Q: The target is an inner membrane protein from Bacteroidota, and its sequence is: MEDVIKYDFSFTASSLRRNDMVMVAKNLIGREKLNLEQELGRGKGATGKRILRECNKRIAKLTHEQIDLLIDGDLITQNHMAFLAICKLHSFIRDFVVDVVREKLLVYDYGLTEGEYISFYRRKAELHSEMESLKESTQRKIKQVTFKILEQAGLIDGVKTKVIQAQILDHKVCRTIVSDDKEWLKVFLLTDQDINSWTEY
The starting nanobody, numbered sequentially from its first residue like the target, is: QVQLVESGGGLVQAGGSLRLSCAASGSILSAYQVGWYRQAPGKQRELVAAITGGGYTSYADSVKGRFTISRDNAKNTVYLQMNSLKPGDTAVYYCNLRDTEDGIAFFYWGQGTQVTVSS

Here is the predicted structure of the unmutated complex.
């Protein structure tokens, strides 16, 4: 058992949530003074509290530099920073992306299939006892939200077609990841050669 | 409770230098990523420099080569050495510490220290 890291599927309550992540990050650095629970829940306090908790957990995984890019980056960069935060917080997503999606891209096999997701899920369930008791509806939600996050982050072209997309990262994004831990570049499907060729500024 | 106290600000002529300090109580700074932010009147607060627990540093493009962030673990203090100061560096400078409690990020801020660069 692999086993210092238990999977947490709280991401199923949320998708990528780029706009919400940006709103929360701006509040945290003091640019805005909003009632975040009200704003995120659109007046529904319980919904807003749940969204705020997830956004805060995701932001907690980013460095100060990465938070800066989440706030002030272009749309693609904001999606990439939100995705990085998800991968850092939710090992299930990281593992699927690195162990399945990236490996397929590395051998020029761009068609991601549901069978590959199901095979991955079953392998992880053997190692993660927290997955054994999940209801079928929960398992279906995990799958649905996993692919939605990949679509919103640009790693696949759509949840139905699932064509894997090579990523072009802004130079600043790459720099902040190399300064943090360059292995995180793998969640953006970069090859070991590309990762090893980066130099720190 | 975590308290951050900035010091070292003041009035300085363009081209001059200042050293800001961020001292912490109630927390050990070496366990955290620490950032310096600044906010000029009428402007958005912006990240200036950061240092990780492992000692890796980063800088905003506008200050790279002029500012140096460092940490003294024995004194539980983070410094910002500011050289070749420009009037555009005029701002209140804030030290920021990110902590996590029950899986939720908390950001602690100091009260700020004023830096004024005259031409």
């Amino acid at each position: 058992m692999e086993d210092v890291i238990k999977y947490d599927f709280s991401f199923t309550a949320s998708s990528l949530r780029r706009n919400d992540m940006v709103m929360v990050a701006k509040n945290l650095i003091g640019r805005e003074k909003l009632n975040l629970e009200q704003e995120l829940g659109r007046g529904k306090g319980a919904t807003g509290k749940r969204i705020l908790r997830e956004c805060n957990k995701r932001i907690a995984k980013l460095t100060h530099e990465q938070i800066d890019l989440l706030i002030d980056g272009d749309l693609i960069t904001q999606n990439h920073m939100a995705f990085l935060a998800i991968c850092k917080l939710h090992s299930f997503i990281r593992d699927f992306v690195v162990d399945v999606v990236r490996e397929k891209l590395l051998v020029y096999d761009y068609g991601l299939t549901e069978g590959e997701y199901i095979s991955f899920y079953r392998r992880k369930a053997e190692l993660h006892s927290e997955m054994e008791s999940l209801k079928e509806s929960t398992q279906r939600k995990i799958k649905q939200v996993t692919f939605k996050i990949l679509e919103q982050a640009g790693l696949i072209d759509g949840v139905k077609t699932k064509v894997i997309q090579a990523q072009i990262l802004d130079h600043k994004v790459c720099r902040t990841i190399v300064s943090d831990d360059k292995e995180w570049l793998k969640v953006f499907l970069l090859t070991d050669q590309d990762i090893n060729s980066w130099t720190e500024y | 409770q975590v308290q951050l106290v900035e010091s070292g600000g003041g009035l300085v002529q363009a081209g001059g230098s200042l050293r800001l300090s961020c001292a912490a109580s109630g927390s050990i700074l070496s366990a955290y990523q620490v950032g310096w932010y600044r906010q000029a009147p009428g402007k958005q607060r912006e990240l200036v420099a950061a240092i990780t627990g492992g000692g890796y540093t980063s800088y905003a493009d506008s200050v790279k080569g002029r500012f140096t962030i460092s940490r003294d673990n024995a004194k539980n203090t983070v410094y910002l050495q500011m050289n070749s100061l420009k009037p555009g560096d005029t701002a209140v400078y804030y030290c920021n510490l990110r902590d996590t409690e029950d899986g939720i990020a908390f950001f602690y801020w100091g009260q700020g220290t004023q830096v004024t660069v005259s031409s």
Both the interfaces and the binding outcomes discussed here are computed, the outcomes by scoring modelled complexes, and nothing has been measured. The starting nanobody is the first template. What does Q33N do in CDR1?

A: This substitution is predicted to be very harmful, scoring far below the template. In the template, the binder's Q33 lies against the target's T63 and H64, and its side chain hydrogen-bonds to the backbone of H64. With N33, the model no longer settles on a reliable placement of the nanobody. Asparagine carries the same amide group on a shorter side chain, so it may not reach far enough to keep that bond. The template is unchanged.

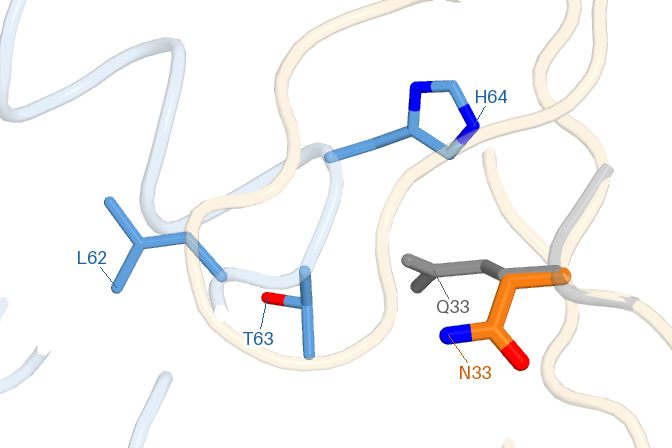
Close-up of Q33N, with the old side chain in gray, the new one in orange and the target's L62, T63 and H64 in blue. Dashes in these pictures mark polar contacts in a single prediction; the discussion ignores those that don't recur across predictions.

Q: Next is G103W in CDR3. The template's G103 only comes near the target's K57. What happens with a large aromatic ring there?

A: Predicted binding is about the same, so the template stays. W103 does gain a contact, resting against K57 of the target. Elsewhere the binder's Q44 picks up a hydrogen bond to R31, while G35 and R45 gain bonds to H64 and to the backbone of I29. Against that, N96 loses its hydrogen bond to H64, and I104 loses its contacts with R53 and N56. The likely reading is that the new contacts are paid for by the lost ones.

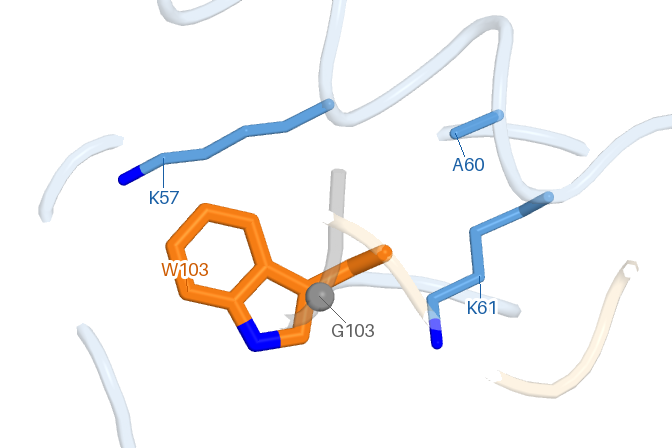
Close-up of G103W, with the target's K57, A60 and K61 drawn.

Q: V34 sits in CDR1, beside Q33, and makes only a slight approach to the target's H64. What does V34D do?

A: It is predicted to be harmless but no help: the design scores level with the template and isn't carried forward. D34 stays as marginal to H64 as V34 was, despite its negative charge. The shifts are elsewhere. The binder's Y32 now touches K61 and L62 and hydrogen-bonds to the backbone of K61, while D61 gives up its salt bridge with the target's K172 and I104 loses R53 and N56. Gains and losses again seem to balance.

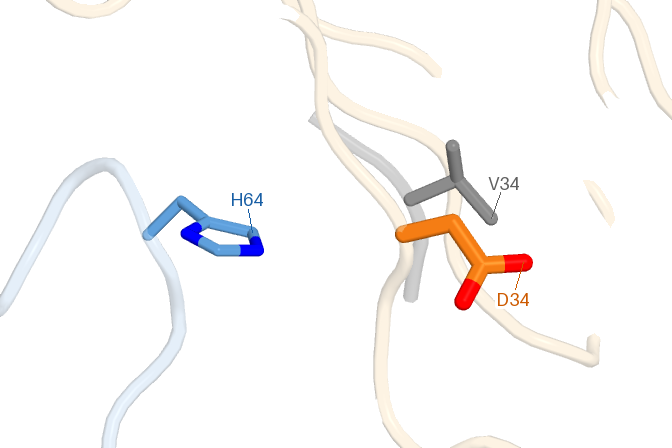
Close-up of V34D, with the target's H64 drawn.

Q: And V34S, which puts a small polar side chain at the same position, on the same template?

A: The model sees no real difference in binding, and the template stands. S34 is still only on the fringe of H64. One bond appears elsewhere, from the side chain of the binder's R98 to the backbone of the target's I59, but it brings no predicted benefit. Since valine, aspartate and serine all score alike here, the side chain at 34 probably matters little to the interface.

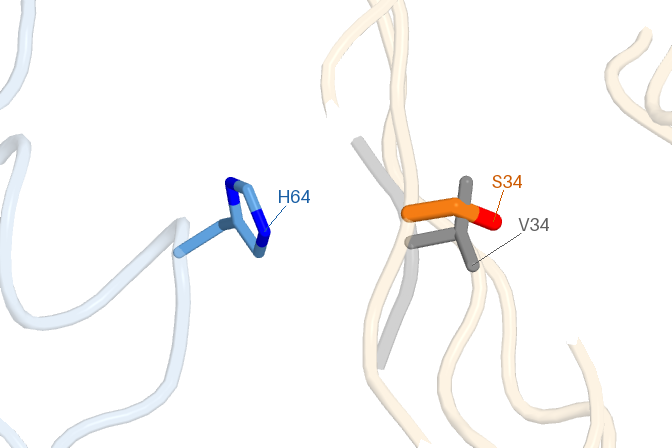
Close-up of V34S, with the target's H64 drawn.

Q: One residue further along CDR1 is G35, also just within range of H64. What is the effect of G35D?

A: Far weaker predicted binding. The template's G35 has no side chain and makes little contact of its own, yet with D35 the model can't place the nanobody on the target with any confidence. Aspartate brings both bulk and negative charge to a spot that had neither, and one or both may be unwelcome; this single substitution can't separate them. G35 is kept.

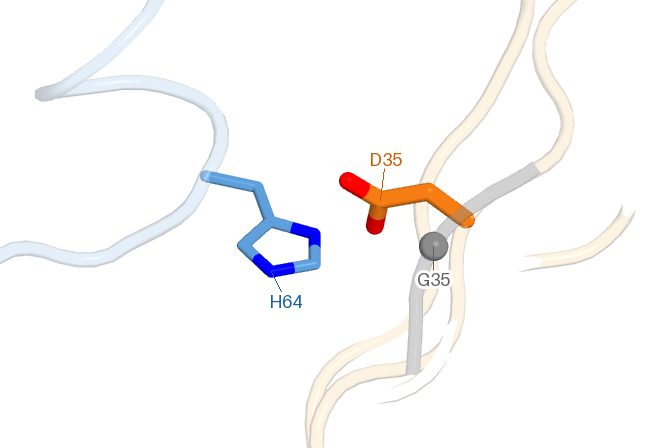
Close-up of G35D, with the target's H64 drawn.

Q: Back to Q33, the residue that touches T63 and bonds to the backbone of H64. What about Q33L?

A: This design is far less likely to bind, by the model, and the predicted placement falls apart. Leucine is comparable to glutamine in bulk but has no polar group, so it can't make the side-chain hydrogen bond to H64's backbone. Asparagine keeps the amide but is shorter, and it fails as well. Together the two suggest that position 33 needs both the amide and the reach of glutamine. The template remains the starting nanobody.

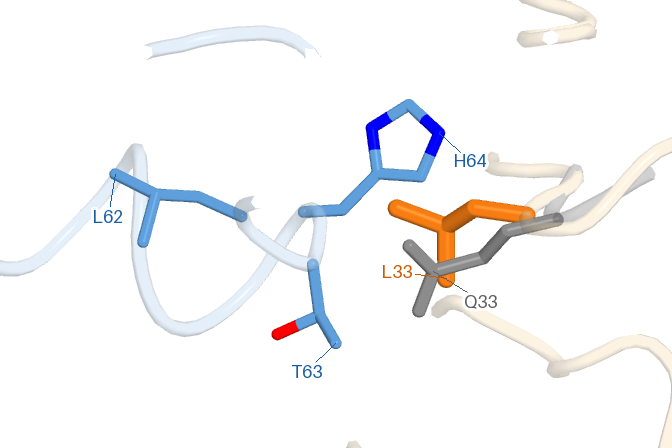
Close-up of Q33L, with the target's L62, T63 and H64 drawn.

Q: In CDR3, I104 lies against the target's R53 and N56. What does I104L do?

A: It is predicted to bind better than the template. L104 keeps R53 and N56 and adds K57, and the neighboring A105 gains a hydrogen bond from its backbone to N56. There are costs: N96 lets go of H64, and the binder's R98 loses its bond to the backbone of A60. Leucine is as greasy as isoleucine but branches differently, which may let it cover more of this patch. I104L is carried forward, so the template now has L104.

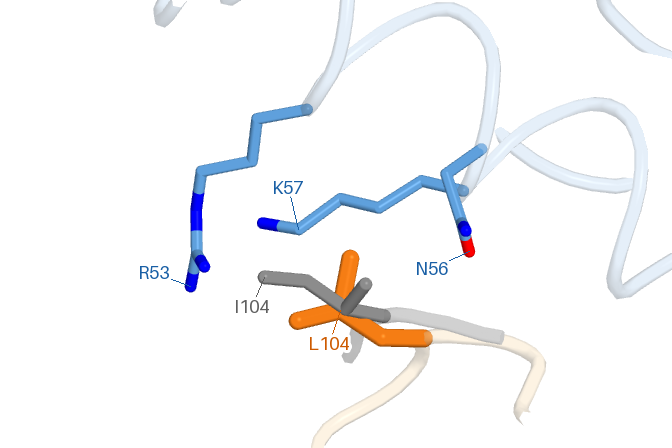
Close-up of I104L, with the target's R53, N56 and K57 drawn.

Q: On that template, A105 touches the target's A60 and bonds to N56 through its backbone. What does A105P do?

A: Predicted binding is much weaker, and the model finds no dependable placement. Proline's ring stiffens the chain and takes up more room than alanine's methyl group, so it probably disturbs a tight spot where the backbone itself takes part in binding. A105 stays.

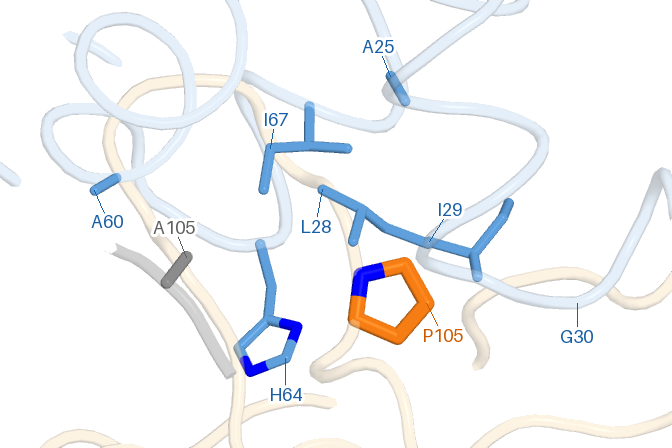
Close-up of A105P on the template with L104, with the target's A60, H64 and I67 among the residues drawn.

Q: How does V34S fare now that the template carries L104?

A: It scores about level with the template once more. S34, like V34, only skirts H64, and no other contact changes. The result matches the one on the starting nanobody, which supports the idea that this position is tolerant. The substitution isn't adopted.

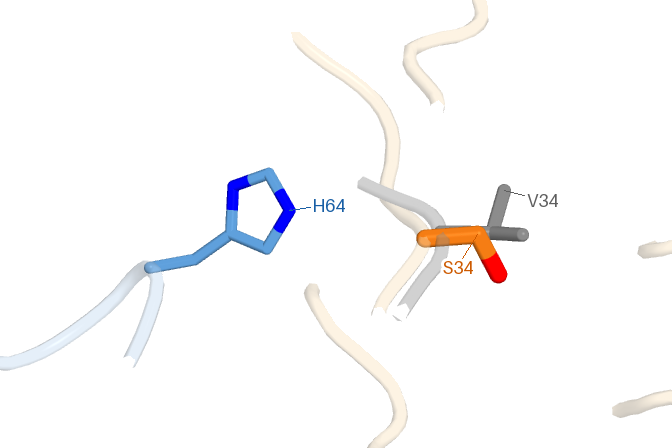
Close-up of V34S on the template with L104, with the target's H64 drawn.

Q: G103 now comes near both K57 and A60 of the target. What does G103D do?

A: It is predicted to be very harmful. D103 holds no lasting contact with the target, even though a negative charge near K57 might be expected to help. Meanwhile Q33 loses its contact with H64 and its bond to that residue's backbone, and A50 also comes away from H64. N96 recovers its bond and contact with H64, and R98 its bond to the backbone of A60, but these don't make up the difference. The loss at Q33 fits the poor scores of both substitutions there. G103 is retained.

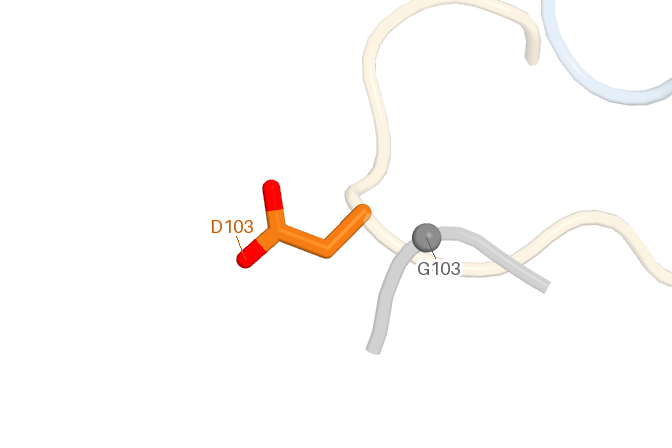
Close-up of G103D, with no target residue close enough to be drawn.

Q: R98, also in CDR3, uses its side chain to hydrogen-bond to the backbones of the target's I59 and L62. What does R98M do?

A: This design scores above the template. M98 gives up both bonds and instead lies against I67. In the same model, Q33 adds a hydrogen bond to the backbone of L62, and N96 touches H64 again. Methionine is uncharged and greasy, so it probably suits the nonpolar side chain of I67 better than arginine would. The template now carries L104 and M98.

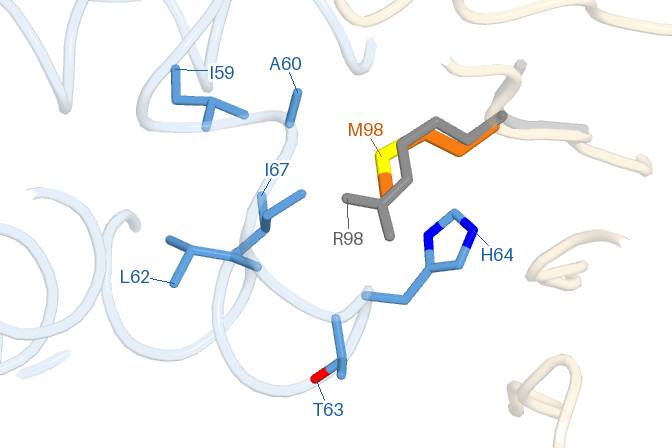
Close-up of R98M, with the target's I59, L62 and I67 among the residues drawn.

Q: Does A105P behave differently on this template, where A105 still touches A60 and bonds to N56 through its backbone?

A: No, it is again far less likely to bind, by the model, with no trustworthy placement. The same stiff ring meets the same backbone contact, and the changes at 98 and 104 don't rescue it. A105 is kept.

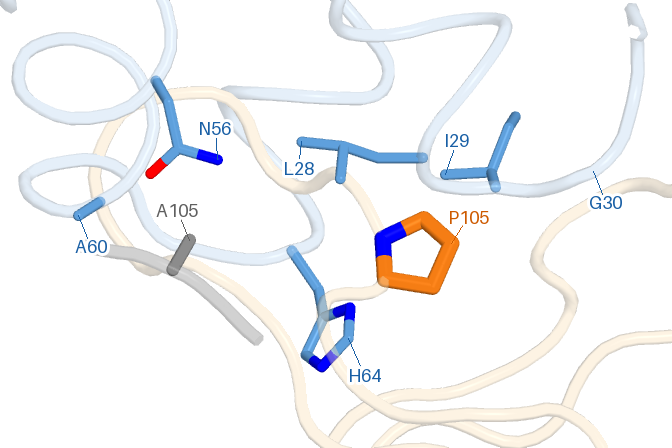
Close-up of A105P on the template with L104 and M98, with the target's N56, A60 and H64 among the residues drawn.

Q: D99, next to M98, has no lasting contact with the target. What does D99E do?

A: It is predicted to be helpful, scoring above the template. The contacts don't explain why: E99 has no steady partner on the target either, and no other contact changes. Glutamate keeps the negative charge on a longer side chain, but how that would help is unclear. D99E is carried forward, giving a template with L104, M98 and E99.

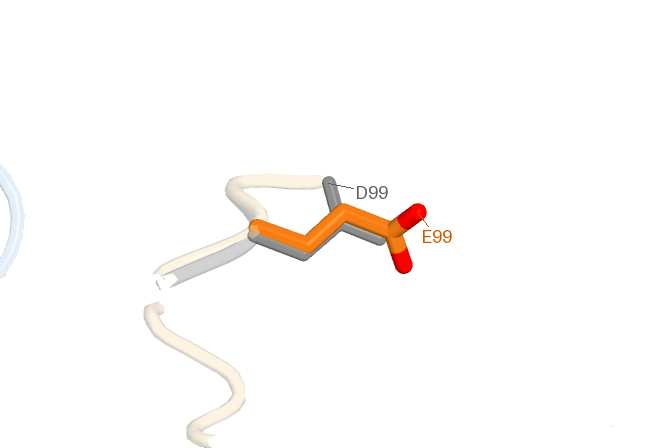
Close-up of D99E, with no target residue close enough to be drawn.

Q: Y56 in CDR2 rests against the target's S179. What does Y56E do?

A: Predicted binding hardly moves, and the template stays. E56 only grazes S179, so the aromatic contact is largely given up at no visible cost. That contact probably contributes little.

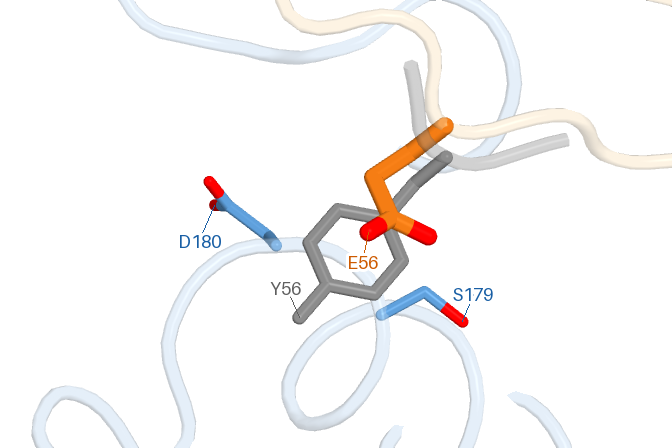
Close-up of Y56E, with the target's S179 and D180 drawn.

Q: And Y56F, which keeps the ring but drops the hydroxyl?

A: The score is again about equal to the template's. F56 also falls back to a marginal approach to S179. With tyrosine, glutamate and phenylalanine all scoring alike, neither the ring nor the hydroxyl seems essential here. Y56 is left in place.

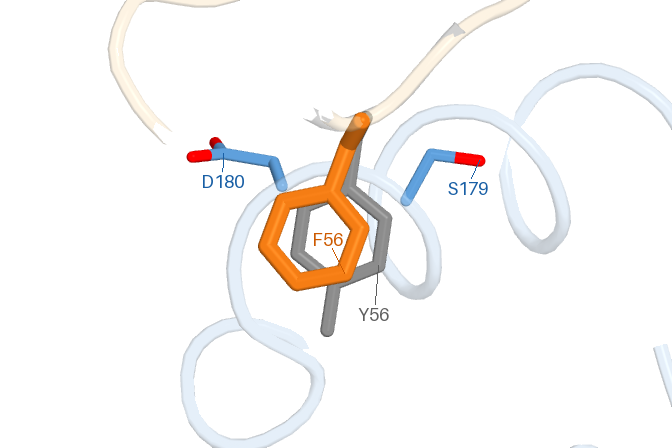
Close-up of Y56F, with the target's S179 and D180 drawn.

Q: T52, also in CDR2, sits at the edge of the target's T63. What does T52I do?

A: It is predicted to be very harmful, and the model loses any firm placement of the nanobody. Isoleucine swaps threonine's hydroxyl for a larger, greasy group, which may not be tolerated here. The slight contact with T63 is too little to account for so large a drop, so the cause stays open. T52 is kept.

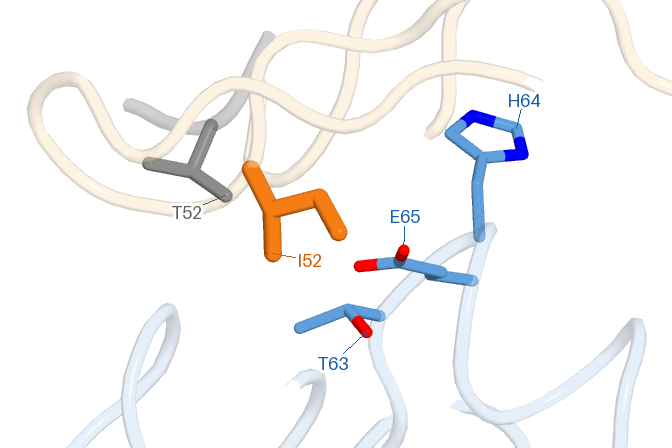
Close-up of T52I, with the target's T63, H64 and E65 drawn.

Q: Which design comes out best overall?

A: The one combining I104L, R98M and D99E, which is predicted to bind far better than the starting nanobody. Its sequence is: QVQLVESGGGLVQAGGSLRLSCAASGSILSAYQVGWYRQAPGKQRELVAAITGGGYTSYADSVKGRFTISRDNAKNTVYLQMNSLKPGDTAVYYCNLMETEDGLAFFYWGQGTQVTVSS

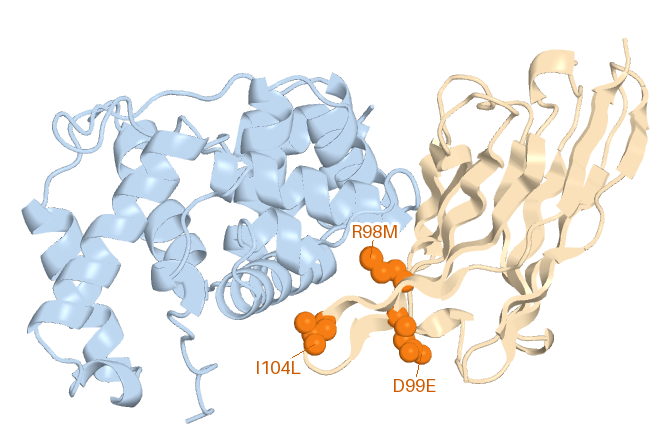
The whole complex of the final design, target pale blue and binder pale orange, with the side chains that differ from the start as orange spheres.

Q: What, then, does this target want from a binder?

A: The predictions favor a binder centered on H64. In the final model, Q33, Y37, L47, A50 and N96 all touch it. Q33 has the strongest support: a glutamine that reaches the backbones of L62 and H64, where neither a shorter amide nor a greasy side chain will do.

In CDR3, position 104 favors leucine over isoleucine, lying against R53, N56 and K57. Position 98 favors uncharged, greasy methionine beside I67 over arginine. Position 105 should stay a small alanine with its backbone free to bond to N56; proline fails there on two templates. Glutamate at 99 is favored over aspartate, for reasons the contacts don't show.

Some positions are better protected than decorated. Aspartate is predicted to be harmful at both G35 and G103, although tryptophan at 103 was neutral on the starting template, and T52 doesn't accept isoleucine. Positions 34 and 56 tolerate what was tried, so they offer freedom but no predicted gain. Other contacts, such as the salt bridge from the binder's D61 to K172 and F107 against L28, appear in the final model, but no substitution tests them directly, so their importance remains an assumption.